Our target was a STAS domain-containing protein from Nocardioides; the sequence may be only one domain of it. The structures and the binding effects described here all came from computation, and nothing was measured in the laboratory.

Target sequence: MHEPSPLPTLLKISLVPDAPYLFLDLGGELDLSGVGEVPMHAYADRRDITTVLVDLGELTFCDATGLRTLLSFQHAQEELGRTVSVVRASPVVWRLMRICGLTERLEFTPQLDTAV

The binder was a small helical protein, and this was the version we started from.

Starting design: PLSEEEAEEAFRALAQQAAEALKEGDDEETDELLKKMFDIIIDSEDASEEAYEIFNKFLRIILEREAEQ

Backbone model:
Amino acid sequence: MHEPSPLPTLLKISLVPDAPYLFLDLGGELDLSGVGEVPMHAYADRRDITTVLVDLGELTFCDATGLRTLLSFQHAQEELGRTVSVVRASPVVWRLMRICGLTERLEFTPQLDTAV
Amino acid sequence: PLSEEEAEEAFRALAQQAAEALKEGDDEETDELLKKMFDIIIDSEDASEEAYEIFNKFLRIILEREAEQ
Repeated sequence: MHEPSPLPTLLKISLVPDAPYLFLDLGGELDLSGVGEVPMHAYADRRDITTVLVDLGELTFCDATGLRTLLSFQHAQEELGRTVSVVRASPVVWRLMRICGLTERLEFTPQLDTAV
Repeated sequence: PLSEEEAEEAFRALAQQAAEALKEGDDEETDELLKKMFDIIIDSEDASEEAYEIFNKFLRIILEREAEQ
């Protein structure tokens, strides 16, 4: 009846430090089922990380809970003294972020590289 | 600062306006109204499950339209 492992396939997350950067890659769907996997204070003990780069290029959907989680992640990282920038997003995800005011709080580069 | 009751009424009014803007194809007004709805959700620690459901229905419609275009 239930699958042996609830599919984390709805959200794929990769979080890799490479000072001075912290790379966060999100793919699939960011909603209530996956928001608990986003670590708000990732690598908080690393003082050599100054910039968080968020790649949303593989993210196909983000609901209100997901958007709130991205905002919370940004705030938590900024409390650590880091800047947070979105380096890639699909056009639909960008519109969802704009609707929710995230583009006013996150840096965005309109000419995003399609390769990571 | 709005009370919880005032926030609920404001949210419903915005949702009605957003539904009309969406029906008319006015994407800029739709997006502006949705932004105001989201601000209410974020500013309220006790935003109702109904408010989240209503907002997410708008997002699903936008996603489906963008996927078809």

Its second and third helices lay against the target and made the contacts. From helix 2, the binder's Leu34 and Phe38 reached a largely nonpolar patch that included the target's Ile99, Ala64, Leu67 and Cys100. From helix 3, Phe55, Leu59 and Leu63 covered Ala64, Cys100, Phe61, Leu96 and Val92. Charged and polar groups worked around them: the binder's Asp27, Asp31 and Glu66 paired with the target's Arg95, while Tyr52 hydrogen-bonded to the target's Arg68. Asn56 sat against the target's Asp63 and hydrogen-bonded to the backbone of Ala64. That was the first working design, and each variant was compared with the working design of its moment.

The first variant carried two mutations, K35I on helix 2 and F55L on helix 3. Lys35 had rested against the target's Ile99, and Phe55 against Ala64 and Cys100. Predicted binding was unchanged, so the working design stayed as it was. Ile35 still met Ile99, but Leu55 only grazed Ala64 and no longer reached Cys100. A likely reading is that small gains and losses of nonpolar contact offset each other, since Leu59 now touched Ala64 while Phe38 let go of it.

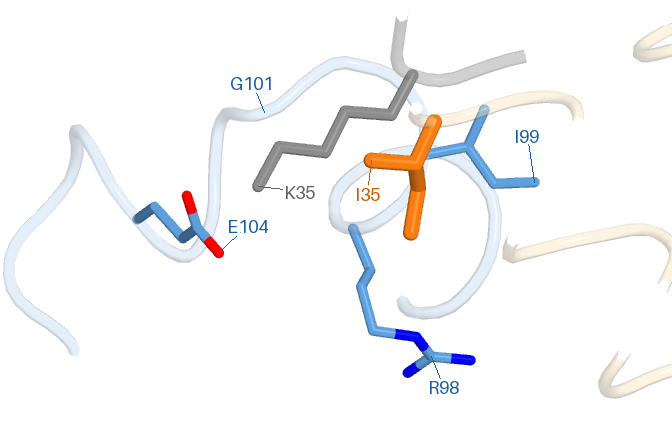
The K35I mutation, with the old side chain in gray, the new one in orange, and the target's Arg98, Ile99, Gly101 and Glu104 in blue. Only one of the repeated predictions is pictured each time, with dashes for its possible hydrogen bonds; the text counts only contacts that most of the models share.

Next came a single mutation on helix 3, N56K. Asn56 was the residue lying against the target's Asp63 and hydrogen-bonding to the backbone of Ala64. Predicted affinity fell sharply, and the mutation was dropped. The model no longer placed the binder reliably, so there were no new contacts to interpret. Lysine is longer than asparagine and carries a charge, and it probably could not fill the same small polar niche.

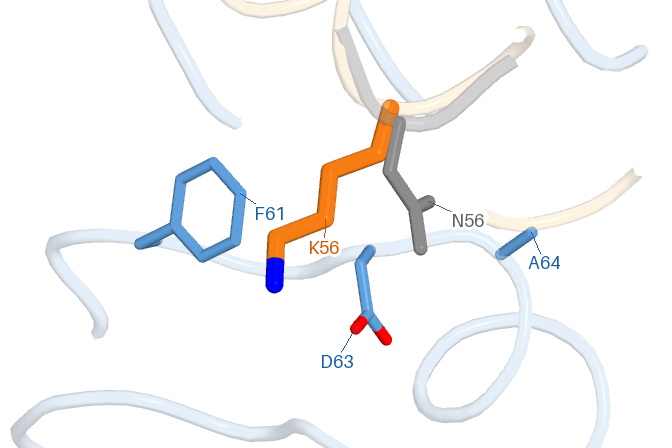
The N56K mutation beside the target's Phe61, Asp63 and Ala64.

The following variant returned to the original Asn56 and changed Leu63, further along helix 3, by the mutation L63I. Leu63 had packed against the target's Phe61 and Val92. Predicted affinity was unchanged, and the working design stood. Ile63 kept both neighbors and added Leu96, though elsewhere Leu59 lost Phe61 and Arg60 lost its salt bridge to the target's Glu29. Leucine and isoleucine are both nonpolar and the same size, which probably explains why so little changed.

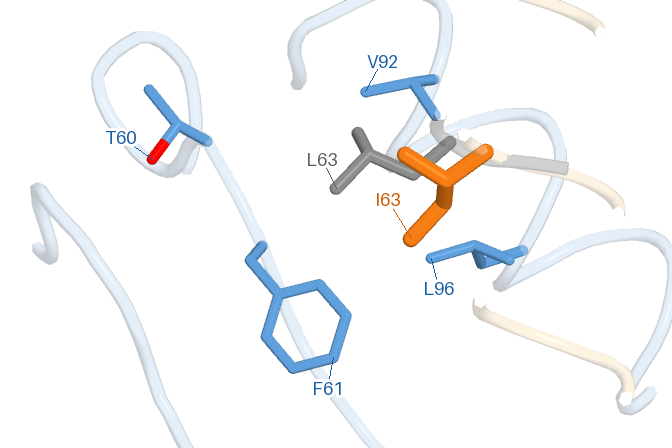
The L63I mutation beside the target's Thr60, Phe61, Val92 and Leu96.

Position 63 came up again in a double variant, L63M with E66Y. Leu63 had the contacts just described; Glu66, one helical turn further on, touched Val92 and made a salt bridge to the target's Arg95. Once more, predicted binding was unchanged, and neither mutation was kept. Met63 touched Thr60, Phe61, Val92 and Leu96, while Tyr66 lay on Pro91 and Val92. The salt bridge was gone, but the larger side chains may have made up for it with nonpolar contact.

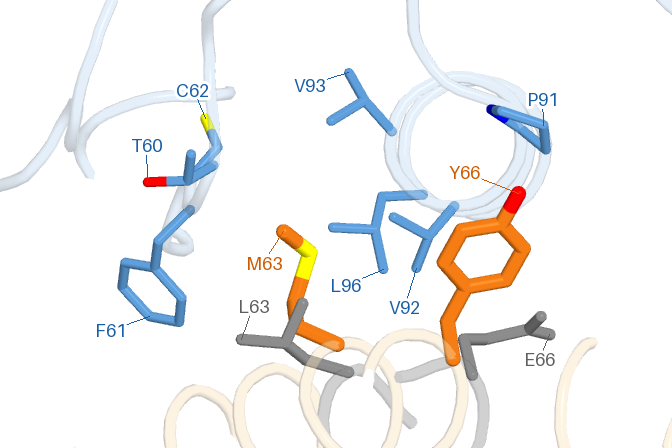
The L63M and E66Y mutations, with the target's Thr60, Phe61, Cys62, Pro91, Val92, Val93 and Leu96.

Then two acids were replaced at once, by D31F and E66F. Both had formed salt bridges to the target's Arg95; Asp31 also rested on Ile99, and Glu66 on Val92. With both charges removed, predicted affinity was still unchanged, and the working design held. Phe31 stayed on Ile99, and Phe66 lay against Arg95. Around them, Asp39 gained a salt bridge to the target's Arg105, while Ile62 lost Arg95. Aromatic contact may have compensated for the lost charge pairs.

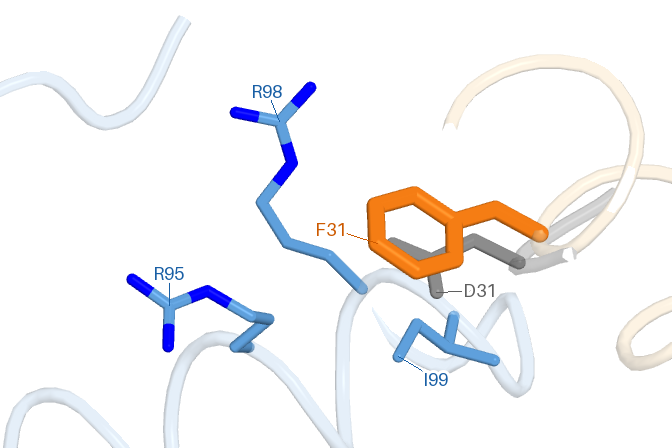
The D31F mutation beside the target's Arg95, Arg98 and Ile99.

Asn56 was then mutated a second time, now by N56F. The old residue's role was the same: contact with the target's Asp63 and a hydrogen bond to the backbone of Ala64. Predicted binding was greatly reduced, and the mutation was discarded. As with lysine, the model gave no dependable placement of the binder. Phenylalanine is bulky and its side chain cannot hydrogen-bond as asparagine's does, a plausible reason for the loss.

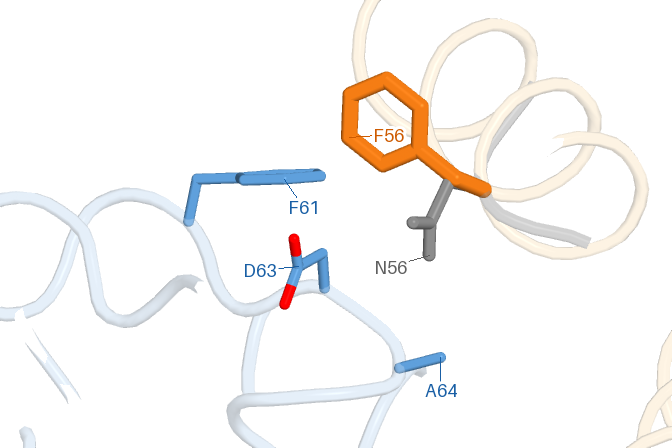
The N56F variant laid onto the earlier design's pose, with the target's Phe61, Asp63 and Ala64.

The next variant paired I61K with L63V, both on helix 3. Ile61 had no steady contact with the target, whereas Leu63 packed on Phe61 and Val92. Predicted binding was improved, and both mutations entered the working design. Lys61 still made no steady contact, and Val63 kept the same two neighbors. The contacts therefore do not explain the gain, and the pair has to share the credit.

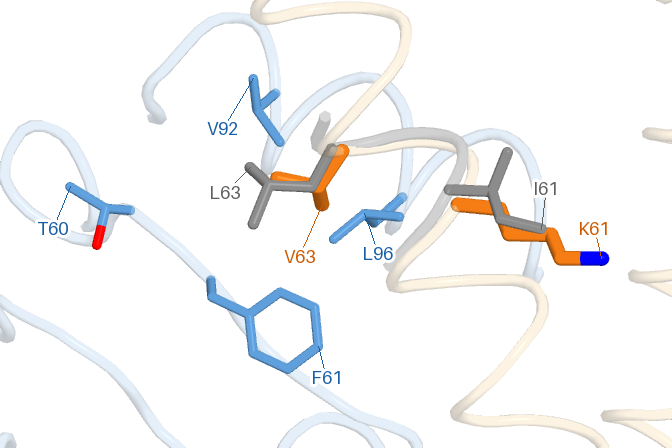
The L63V and I61K mutations near the target's Thr60, Phe61, Val92 and Leu96.

On that new background, the acids at 31 and 66 were changed again, more gently, by D31N and E66D. Asp31 bridged to the target's Arg95 and touched Ile99; Glu66 now touched only Val92. Predicted affinity rose, and both mutations were carried forward. Asn31 remained on Ile99, and Asp66 took up a salt bridge with Arg95. Lys35 also gained a salt bridge to the target's Glu104. Better-placed charge pairs may have helped, though the two mutations were not separated.

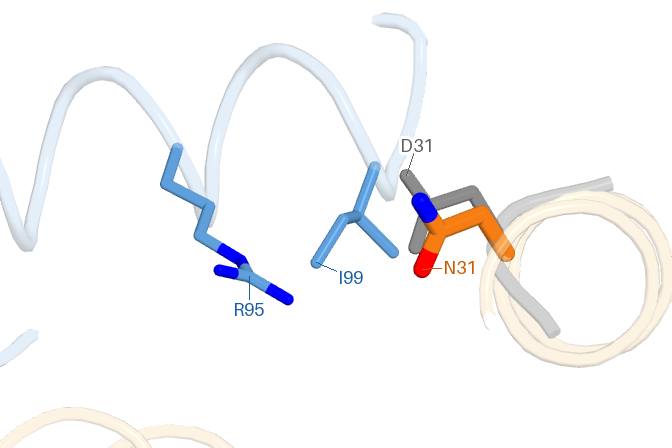
The D31N mutation beside the target's Arg95 and Ile99.

Position 31 changed once more in a variant that combined N31T with Y52E. Asn31 rested on Ile99, and Tyr52, near the start of helix 3, lay on Ala64 and hydrogen-bonded to the target's Arg68. Predicted binding was reduced, so the working design kept Asn31 and Tyr52. Thr31 still touched Ile99. Glu52 touched Ala64, hydrogen-bonded to Thr65 and formed a salt bridge with Arg68. On paper those contacts look good, so they do not account for the drop.

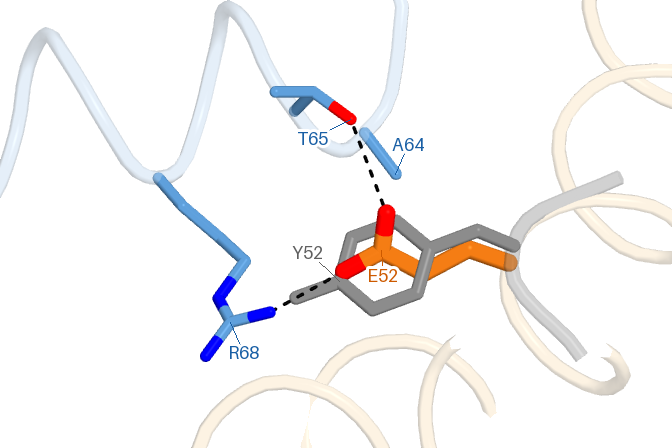
The Y52E mutation beside the target's Ala64, Thr65 and Arg68.

Two helix 2 residues were replaced next, by K35Y and F38W. Lys35 touched Gly101 and bridged to Glu104; Phe38 was buried among the target's Ala64, Leu67, Cys100 and Leu102. Predicted affinity was far lower, and neither mutation was kept. Tyr35 reached Ile99, Cys100 and Gly101, but the bridge to Glu104 was lost. Trp38 kept most of its neighbors and hydrogen-bonded to the backbone of Cys100, yet lost Leu102. Tryptophan's greater bulk may have fitted this pocket poorly, but the pair alone could not settle which mutation was to blame.

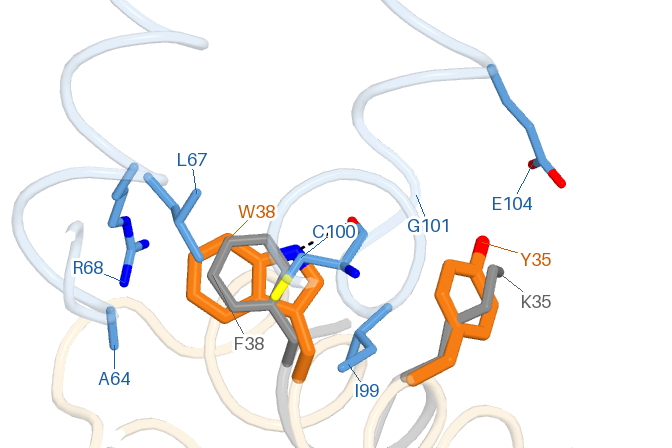
The F38W and K35Y mutations, with the target's Ala64, Leu67, Arg68, Ile99, Cys100, Gly101 and Glu104.

Back on helix 3, another double variant joined F55L to L59R. Phe55 packed on Ala64 and Cys100, and Leu59 on Phe61, Asp63 and Leu96. Predicted binding was greatly reduced, and the working design was left alone. The binder had no reliable placement in the model. A likely contributor was the charged arginine, which replaced a nonpolar side chain in a mostly nonpolar spot, although this variant did not isolate it.

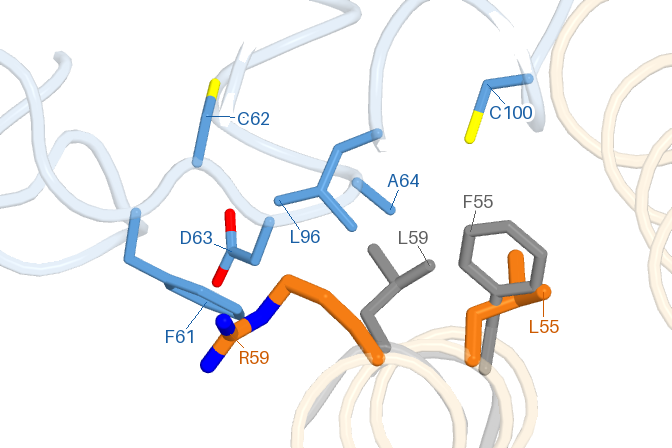
The L59R and F55L variant laid onto the earlier design's pose, with the target's Phe61, Cys62, Asp63, Ala64, Leu96 and Cys100.

K35Y then appeared by itself, with Phe38 left in place. Lys35 was still touching Gly101 and bridging to Glu104. This time predicted affinity was unchanged, and lysine stayed. Tyr35 touched Cys100, Gly101 and Glu104, and hydrogen-bonded to Glu104, so one polar link probably stood in for another. The result also points back to F38W as the main source of the earlier large loss.

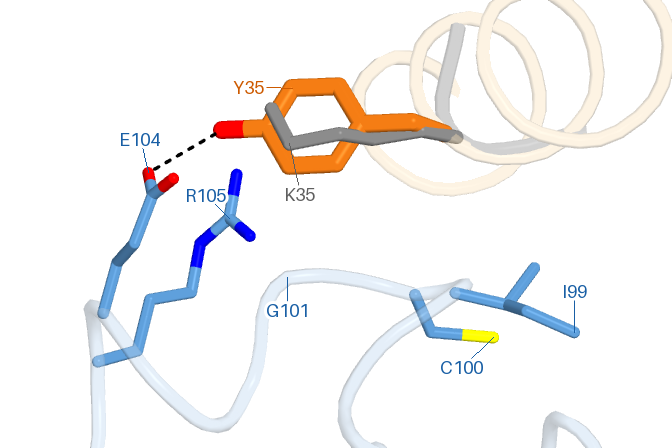
The K35Y mutation beside the target's Ile99, Cys100, Gly101, Glu104 and Arg105.

The next variant combined R60P and I62A on helix 3. Arg60 lay along the target's Phe61, and Ile62 touched Arg95 and Ile99. Predicted binding was greatly reduced, and both mutations were rejected. Pro60 had no steady contact, and Ala62 just brushed Ile99. Elsewhere, Val63 lost Phe61, and the hydrogen bond from Ile41's backbone to the target's Arg68 disappeared. The smaller side chains probably gave up too much contact, but the two effects cannot be told apart.

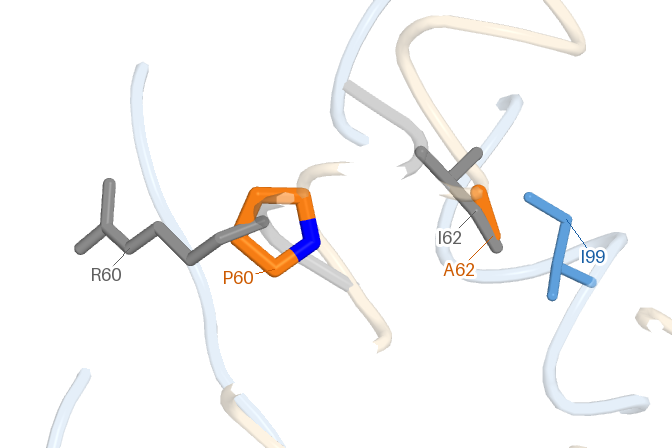
The I62A and R60P mutations, with the old binder laid onto the new pose and the target's Ile99 shown.

Phe38 was tested again in F38M with D43N. Phe38 filled its pocket of Ala64, Leu67, Cys100 and Leu102, while Asp43 made no steady contact. Predicted affinity fell steeply, and the working design retained both old residues. Met38 kept Ala64, Leu67 and Cys100 but lost Leu102, and Asn43 touched nothing steadily. Losing the aromatic ring is a reasonable suspect, with the caveat that D43N came along.

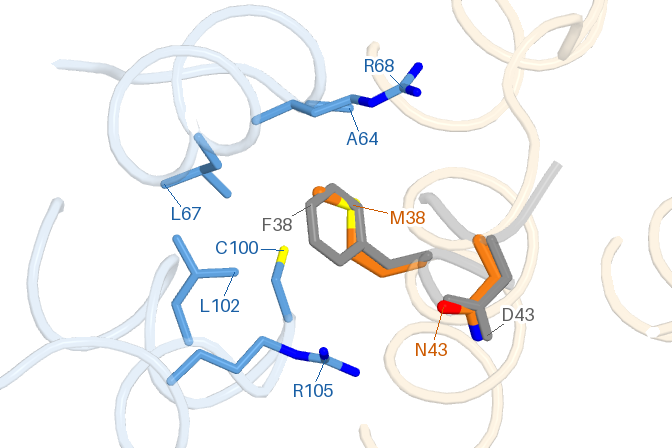
The F38M and D43N mutations, with the target's Ala64, Leu67, Arg68, Cys100, Leu102 and Arg105.

Two helix 3 positions away from the target followed, A51L and E64A. Neither Ala51 nor Glu64 had any steady contact with it. Predicted binding was improved, and both mutations joined the working design. Leu51 and Ala64 of the binder were equally out of contact, so the interface offers no explanation for the gain.

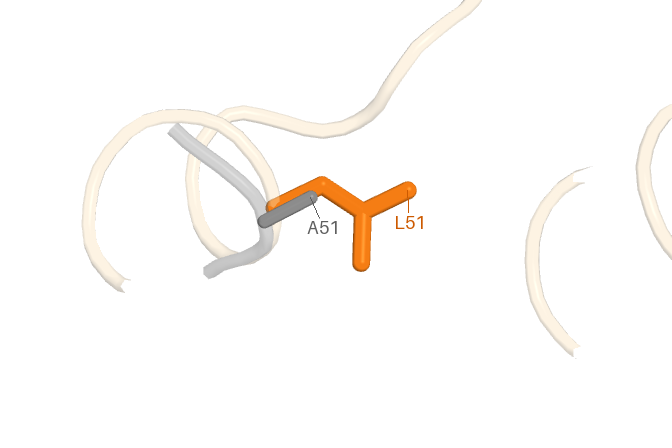
The A51L mutation, at a position with no target residue close enough to be drawn.

F55L came next, this time alone. Phe55 was packing on the target's Ala64 and Cys100. Predicted affinity was higher, and leucine was adopted. Leu55 kept Ala64 but gave up Cys100, which Leu59 now touched instead. The smaller side chain may have let its neighbor settle closer. The gain also makes L59R the likelier culprit in the failed pairing of the two.

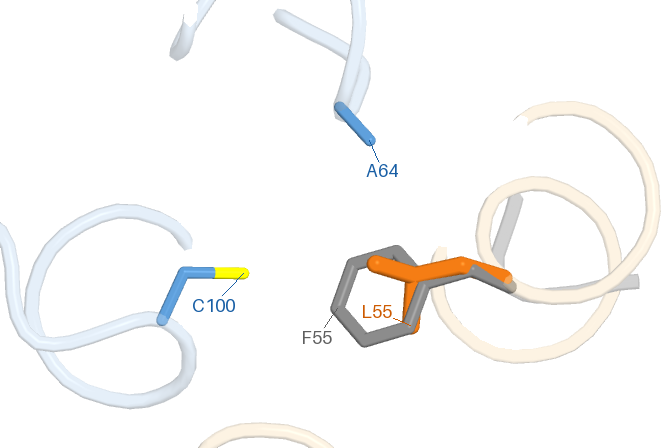
The F55L mutation beside the target's Ala64 and Cys100.

After that came E9A on helix 1 with D27P on helix 2. Neither old residue had a steady contact at this stage. Predicted binding was reduced, and the mutations were left out. Ala9 and Pro27 did not touch the target steadily either. Asp66 lost some of its packing on Arg95, but the contacts give no clear reason for the decline.

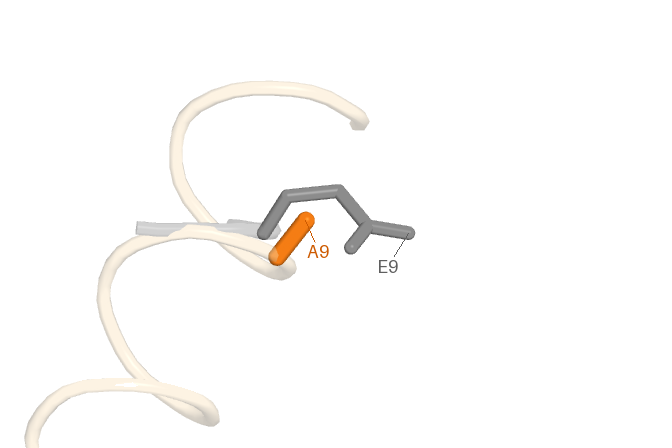
The E9A mutation, at a position with no target residue close enough to be drawn.

The best design overall was therefore the one that had taken up F55L. It combined D31N, A51L, F55L, I61K, L63V, E64A and E66D, and its predicted binding was greatly improved over the starting design.

Final design: PLSEEEAEEAFRALAQQAAEALKEGDDEETNELLKKMFDIIIDSEDASEELYEILNKFLRKIVARDAEQ

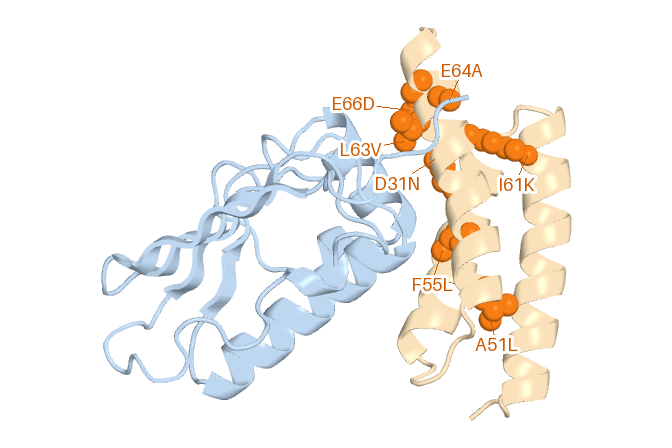
The whole final complex, with the target in pale blue, the binder in pale orange, and the side chains that differ from the start as orange spheres.

So what does this target want from a binder? The predictions favor a nonpolar core on two helices. Position 38 carried much of it: phenylalanine suited the pocket of Ala64, Leu67, Cys100 and Leu102, while tryptophan and methionine came with large predicted losses, each in a pair. Position 59 favors leucine, and arginine there is best avoided. Position 55 favored leucine over phenylalanine when tested alone on the later background. Position 63 accepted several nonpolar side chains, with valine in the final design. Ile62 and Arg60 look worth keeping, though they were only changed together.

Position 56 gave the clearest polar lesson: keep asparagine, because both a charged and a bulky aromatic replacement were predicted to be very damaging. Tyrosine at 52 is the safer choice, with the doubt that its replacement was paired. Near Arg95, an acid at 66 is favored but not essential, and asparagine at 31 served well without a charge. Position 35 was forgiving. Finally, some predicted gains came from positions that never touched the target, so an interface alone does not tell the whole story.